# Side-chain swaps in a minibinder against a DeoR family regulator

The target was a DeoR family transcriptional regulator from Clostridia.

Target sequence: MEERRNEILKELDRKGRVKVTDLSKEFGCSEVTIRNDIKAMDIEGLLKRTHGGAVKVETETERKYSAETIYRNVTQKKQIAEAAYEFLDDRDTIIIDDASTSFYLAQEIKNHPEKRIAVVTNSLIAGNELAGVGHVELFMIGGYVTGHLAATMGDVAIQNMSKFHVDKAFIGVHSINFNVGLTSIATPQMEVKKAIMKAAEKVYVLADSSKFGGGYLSVICPTNEVDKIITDDGVSKEDIQKAKELDIPLVIA

Starting binder: SFESFIDNEVYALLAYLDDLASDYAGATKQGDDDEQADIADEQREALRKIAALKGRLSPEARATMRQALRYAIAKGLSPENRRRARRILQ

This is the structural model for those sequences.
Amino acid sequence: MEERRNEILKELDRKGRVKVTDLSKEFGCSEVTIRNDIKAMDIEGLLKRTHGGAVKVETETERKYSAETIYRNVTQKKQIAEAAYEFLDDRDTIIIDDASTSFYLAQEIKNHPEKRIAVVTNSLIAGNELAGVGHVELFMIGGYVTGHLAATMGDVAIQNMSKFHVDKAFIGVHSINFNVGLTSIATPQMEVKKAIMKAAEKVYVLADSSKFGGGYLSVICPTNEVDKIITDDGVSKEDIQKAKELDIPLVIA
Amino acid sequence: SFESFIDNEVYALLAYLDDLASDYAGATKQGDDDEQADIADEQREALRKIAALKGRLSPEARATMRQALRYAIAKGLSPENRRRARRILQ
Repeated sequence: MEERRNEILKELDRKGRVKVTDLSKEFGCSEVTIRNDIKAMDIEGLLKRTHGGAVKVETETERKYSAETIYRNVTQKKQIAEAAYEFLDDRDTIIIDDASTSFYLAQEIKNHPEKRIAVVTNSLIAGNELAGVGHVELFMIGGYVTGHLAATMGDVAIQNMSKFHVDKAFIGVHSINFNVGLTSIATPQMEVKKAIMKAAEKVYVLADSSKFGGGYLSVICPTNEVDKIITDDGVSKEDIQKAKELDIPLVIA
Repeated sequence: SFESFIDNEVYALLAYLDDLASDYAGATKQGDDDEQADIADEQREALRKIAALKGRLSPEARATMRQALRYAIAKGLSPENRRRARRILQ
């Protein structure tokens, strides 16, 4: 058992992946025995179980968290971005943040050459999308980057954001609570969002419908300090009615 | 000035977990079982890393972690990941 599991780890180090059927044949054990070994080793964090076997546990440098997020709920994110694009005017200057919906707004801008837009961003993914686009003037904000987020943050990012004055900002938030406001996890990224909001004449929040209701995090600002909140059609009728009662400018994409 | 690398690593993991919670809730509404399973696996991995680092957090980052985990539990963790998050809070 222990020697068998050590051999599984050696195969994972060499190949990056193993199959239950191959290990069963190699060790002369039943597939049930191999699956039990893999299950126990997965629980211990020694490997990552797959449907047909196991894979090597990835290092932090191999993690692609932000890239994975942009490929989830794509329909909703595209709908929000399409609606947000309708608020852009030709020759606008804008800031977009690192939200995954901001990436889809960058794509809308790229694909519509009839509007010439100046874009400031701390998003590495949005910046890469807009780099070299002829109708876009791009300013990338530098700063500290973590391996889990493709975005710049920290004092350098905040200082550089504060040098801009733009027509419109498009930001994501972690939660919208009608009683307290826009909320986020209290992190250095929240301070970048605050700096973005101060730099813009108008502030637009891009938030899928899952961001509404429930509890709250740390308050960024009251909801009445933003010009629009753009969401998808999954938002509840109760939340729509509450937004109307509070004069919150909700746009359903 | 830079923050502690450990604090910043956990802040990034918490932000990622929040995105995964939103994505899980969305996949649940759509009935997309394969997407739910994939997102739950990513939630599990993020929680495992948070658990491994929690003992090295500053008091401020620990408070942020606890707030963010309680919010994620309510928002859209898989049943197993809700249990994992509660264990981290203990």

All structures and binding outcomes here were computed, and none was measured.

## Round 1: D19T, S22L, E35Y

The short version for D19T, S22L and E35Y: worse predicted binding than the start, which remained the running best. Binder D19 had rested against target T69, S22 had hydrogen-bonded to target S210, and E35 had formed a salt bridge with target R72. The variant could not be placed reliably, so its contacts were unknown, though leucine cannot supply that hydrogen bond, nor tyrosine that charge.

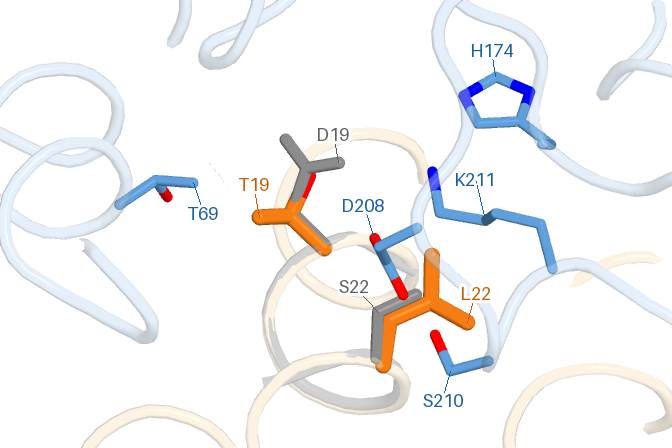
S22L and D19T overlaid on the earlier pose near target T69, S210 and K211, with old side chains gray, new ones orange and target residues blue. These views use one predicted model apiece and draw its polar contacts as dashes; the text counts only contacts that most of the models share.

## Round 2: Y11K, E42I, A68Q

Predicted affinity (Y11K, E42I, A68Q): a steep decline from the running best. Binder Y11, on helix 1, had lain against target T187 and P188, while A68 had met target I185 and E42 had grazed target R72. No dependable pose emerged. Losing an aromatic ring against proline, or crowding the alanine site, could have been responsible.

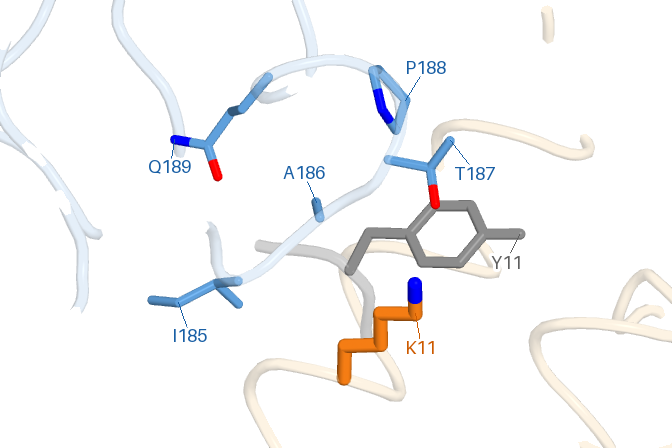
Y11K near target I185, A186, T187 and P188.

## Round 3: L13F, A15V, D19A

Introducing L13F, A15V and D19A gave no real shift in predicted binding. On binder helix 1, F13 kept leucine's contact with target H148, and V15 reached target L149, H174 and I185, which alanine had only skimmed. Binder A19 drew back from target T69. Gains and losses may have cancelled, and the swaps were not kept.

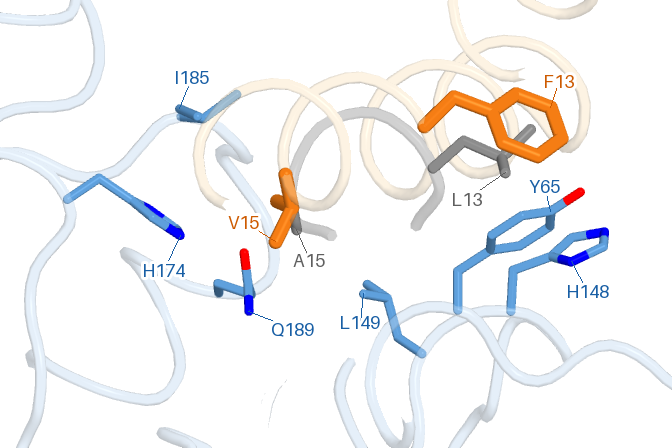
A15V and L13F near target H148, L149, H174 and I185.

## Round 4: F2V, F5V, R48W

The F2V, F5V and R48W variant roughly kept its predicted affinity and was set aside. Binder positions 2 and 48 had no consistent target partner before or after. Shrinking binder F5 removed its contact with target Y144, suggesting that this aromatic pairing contributed little.

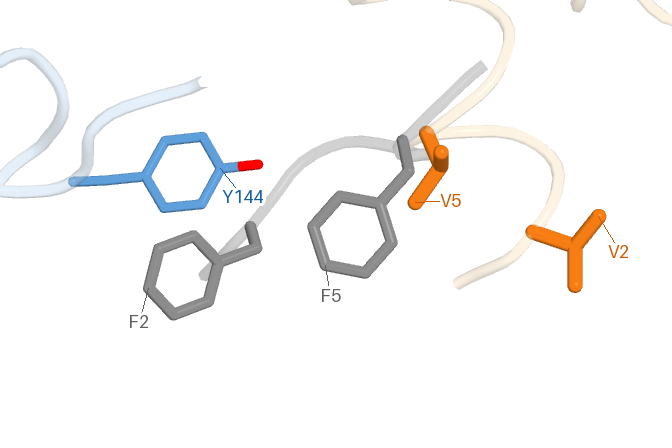
F5V and F2V with target Y144.

## Round 5: Q30D, E45D, L57A

It would seem that Q30D, E45D and L57A left modelled affinity where it was, so the start stayed on. Binder Q30 had brushed target N73 and Q76, whereas D30 made no lasting contact. Positions 45 and 57 engaged the target in neither design, which probably explained the indifference.

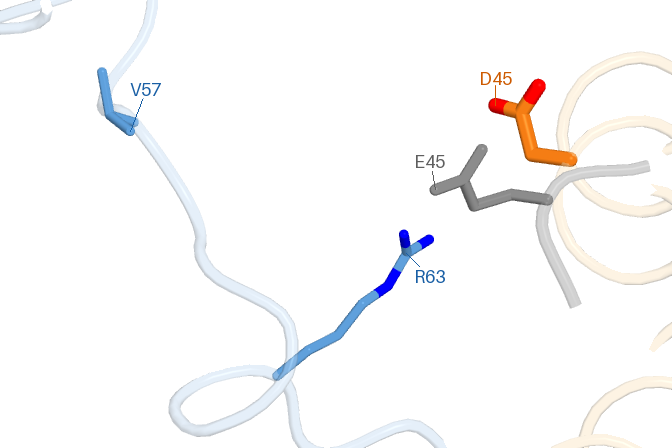
E45D with target V57 and R63.

## Round 6: Y16L, E45W, K49Q

In the modelled complex, Y16L, E45W and K49Q were together affinity-neutral and were not retained. Binder position 16 stayed peripheral, trading a faint touch on target E68 and T69 for one on S66 and T69. Binder W45 newly reached target H148, with no evident net benefit, and position 49 remained out of contact.

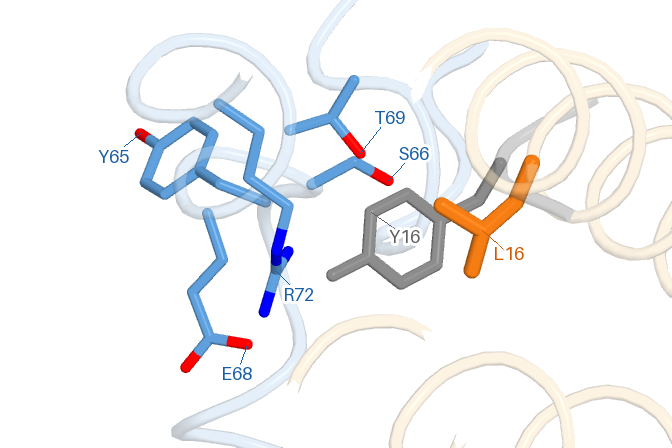
Y16L near target S66, E68 and T69.

## Round 7: A12L, L20D, Y71K

The short version for A12L, L20D and Y71K: worse predicted binding than the running best, with no trustworthy pose. Binder Y71, on helix 3, had hydrogen-bonded to target S175 and covered target G215, Y216 and L217, a role that flexible, charged lysine would probably fill poorly. Binder A12 had fitted against target T146 and L149, and L20 had grazed target R72, so added bulk or charge there might also have hurt.

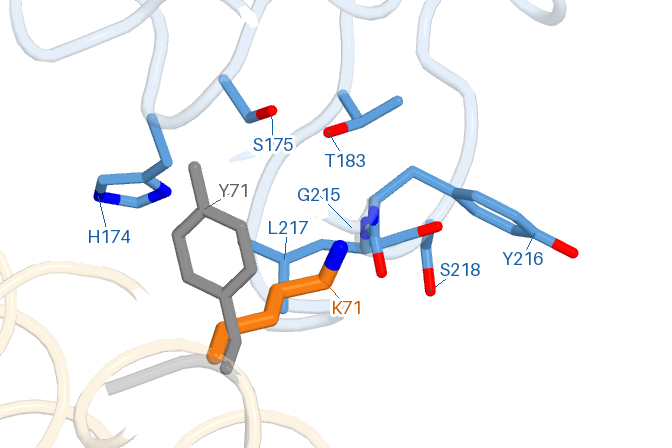
Y71K overlaid on the earlier pose near target S175, G215, Y216 and L217.

## Round 8: A12S, Y16L, D23Y

Predicted affinity (A12S, Y16L, D23Y): an improvement, and all three helix 1 swaps entered the running best. Binder S12 exchanged alanine's contacts with target T146 and L149 for contact with target H148, including a hydrogen bond to its backbone. Binder Y23 gave up aspartate's hydrogen bond to target N73 but lay against both R72 and N73, while binder L16 remained marginal. Elsewhere, binder E42 gained a salt bridge to target R72. The new polar links or the broader ring may have helped, but no swap was isolated.

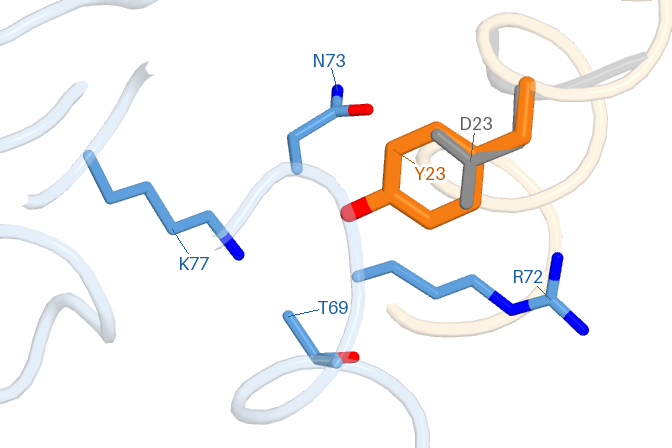
D23Y near target T69, R72, N73 and K77, with the old binder overlaid on the new pose.

## Round 9: F5W, E35Y, I39E

Introducing F5W, E35Y and I39E brought a decline in predicted binding from the round 8 design. On binder helix 2, Y35 lost the salt bridge to target R72 and leaned on target K19 instead. Binder E39, unlike the isoleucine it replaced, bridged to R72, while W5 loosened the contact with target Y144. Moving the acid one helical turn apparently did not compensate.

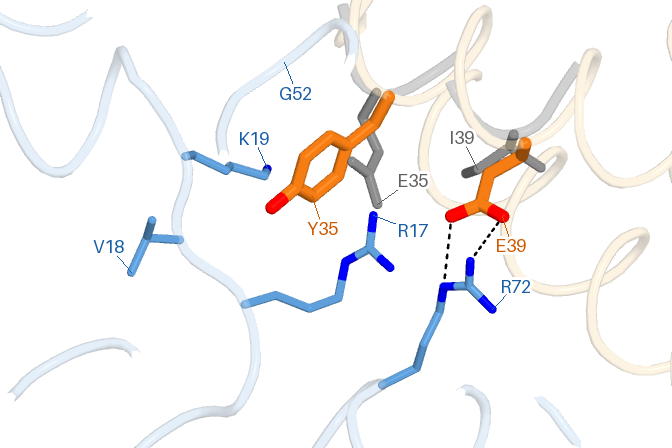
E35Y and I39E near target R17, K19 and R72.

## Round 10: D19S, T64I, Y71N

The D19S, T64I and Y71N variant lost predicted affinity. Binder S19 dropped the salt bridge that D19 now made with target K211, and I64 lacked the hydroxyl that had bonded to the backbone of target A186. Binder N71 found the backbone of target G215 but surrendered tyrosine's bond to target S175 and its broad packing. Any of these losses could have mattered.

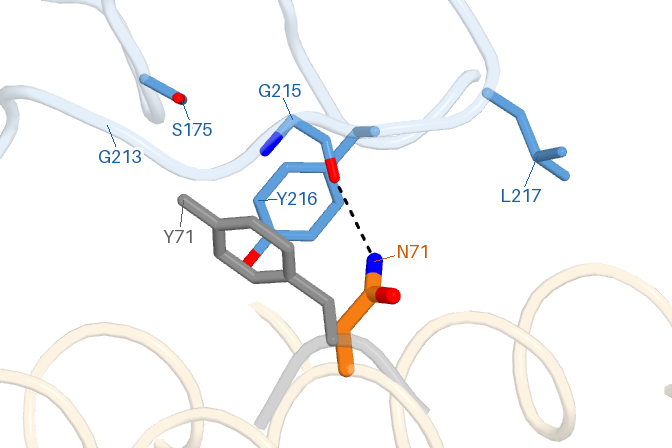
Y71N near target S175, G215, Y216 and L217.

## Round 11: D18H, D38S, Q67M

D18H, D38S and Q67M appeared to leave computed affinity lower. Binder D38 had hydrogen-bonded along the target's T50, H51 and G52 loop, whereas the shorter S38 bonded to target R72. Binder M67 lost glutamine's contact with target L217. These losses plausibly outweighed binder H18, which engaged target H174 more closely than aspartate had and bonded to its backbone.

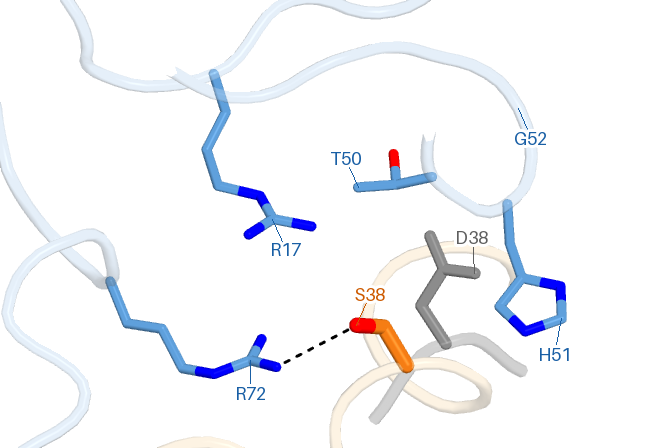
D38S with target T50, H51, G52 and R72.

## Round 12: Y11Q, E35Q, T64F

For the modelled complex, Y11Q, E35Q and T64F were a strongly affinity-reducing combination, and the pose was uncertain. The binder lost its ring against target T187 and P188, its charge opposite target R72, and its hydroxyl at target A186. Both replacements of binder Y11 had now accompanied large drops, hinting at an anchor, although neither came alone.

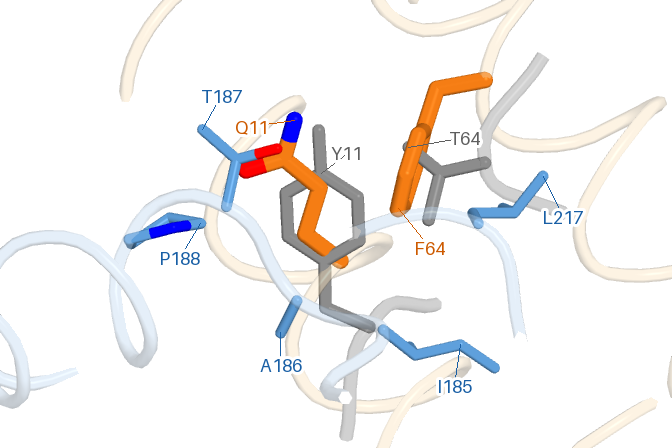
Y11Q and T64F near target A186, T187, P188 and L217.

## Round 13: S12A, A15S, Y23D

The short version for S12A, A15S and Y23D: no real change in predicted binding, so the round 8 design stayed. Binder A12 lost the backbone bond but touched target H148 and L149, D23 recovered its bond to target N73, and S15 added one to target H174. Either S15 offset the two reversions, or S12 and Y23 mattered less than their contacts suggested.

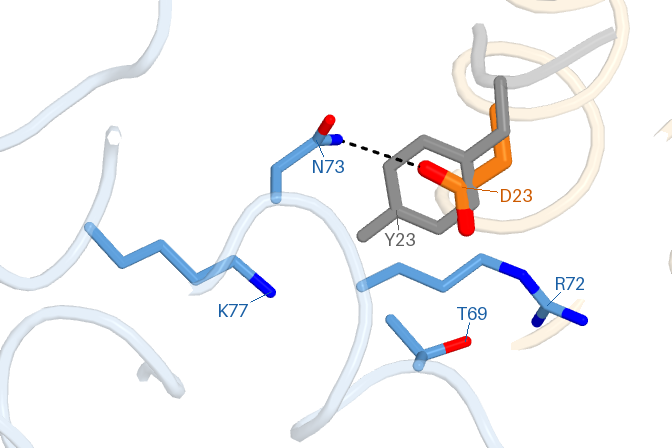
Y23D near target T69, R72, N73 and K77.

## Round 14: D32E, E35F, D38M

Predicted affinity (D32E, E35F, D38M): far below the running best, with no reliable placement. Binder loop residue D32 had paired with target K19, E35 with target R72, and D38 with the target's T50 to G52 loop. D32E preserved its charge, so putting two hydrophobic side chains against this basic, polar patch seemed the likelier problem.

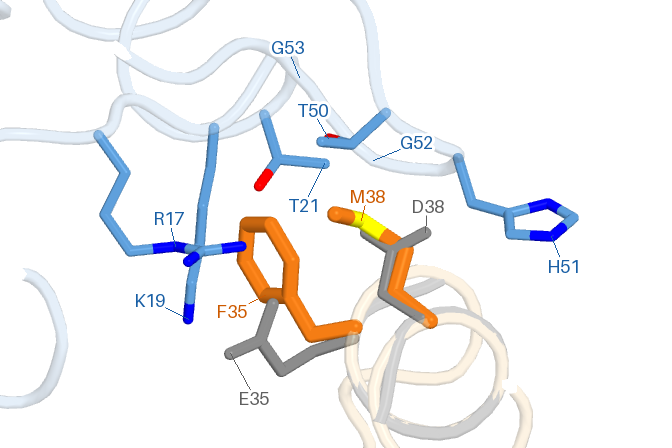
D38M and E35F overlaid on the earlier pose near target R17, K19, T50 and H51.

## Round 15: F5M, S12A, D18V

Introducing F5M, S12A and D18V produced a large improvement in predicted binding, and all three were carried into the running best. Binder V18 settled against target H174, which aspartate had hardly reached. Binder M5 only brushed target Y144, and A12 kept contact with target H148 without serine's hydrogen bond. Binder L13, S22 and Y71 also gained packing against target H148, S210 and S175, respectively.

Valine may have spared the cost of stripping water from an unpaired carboxylate. Since F5V and S12A had appeared in neutral rounds, D18V was the most plausible contributor, but it was never tested alone.

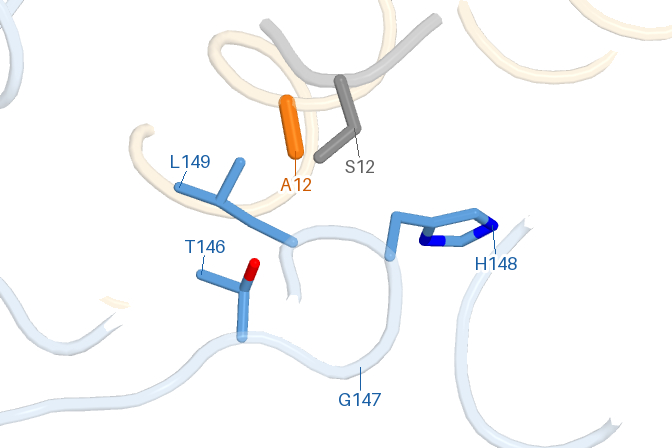
S12A near target T146, G147, H148 and L149.

## Round 16: I6V, N8D, A12S

The I6V, N8D and A12S variant held about the same predicted affinity and was not adopted. Binder position 6 stayed off the interface. Binder D8 kept asparagine's contact with target Y144, adding a hydrogen bond to it and a contact with target T146. Binder S12 touched target H148 as alanine had, while L13 slipped away from it. The added contacts brought no evident advantage.

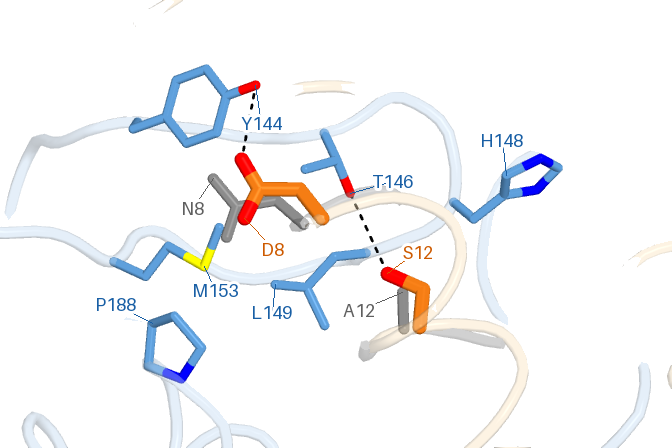
N8D and A12S near target Y144, T146 and H148.

## The overall best: F5M, Y16L, D18V, D23Y

The round 15 design finished on top, with a confidently modelled interface and far better predicted binding than the start.

Final binder: SFESMIDNEVYALLALLVDLASYYAGATKQGDDDEQADIADEQREALRKIAALKGRLSPEARATMRQALRYAIAKGLSPENRRRARRILQ

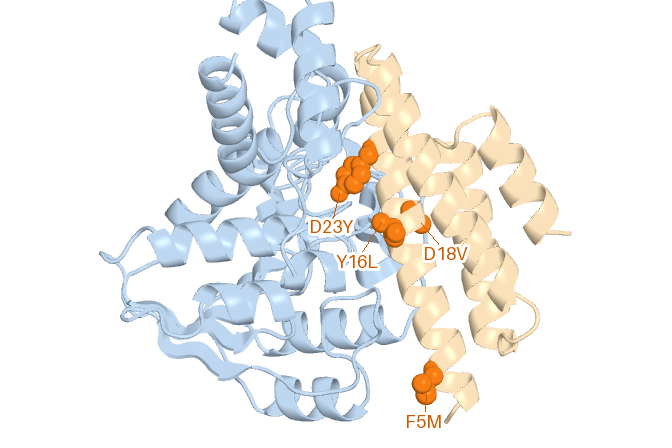
The final complex, with the target pale blue, the binder pale orange, and the F5M, Y16L, D18V and D23Y side chains as orange spheres.

## What this target wants from a binder

On binder helix 1, the predictions favored Y11 against target T187 and P188, a small residue at position 12 beside target H148, and valine at position 18 against target H174. Binder Y23 reached target R72, N73 and K77, though aspartate was tolerated there. Positions 5 and 16 looked permissive.

On helix 2 and the preceding loop, they favored acids: binder D32 opposite target K19, E35 between target R17 and R72, and D38 against target R17, T50 and H51. On helix 3, they favored side chains that both pack and hydrogen-bond: binder T64 at target A186, Q67 at target L217 and S218, and Y71 across target S175 and G215 to L217.

The changes to avoid were removing the rings of binder Y11 or Y71, neutralizing E35 or D38, and making T64 hydrophobic. Every variant that did so had weaker predicted binding, although the swaps always came in groups, so each position's share remained an inference.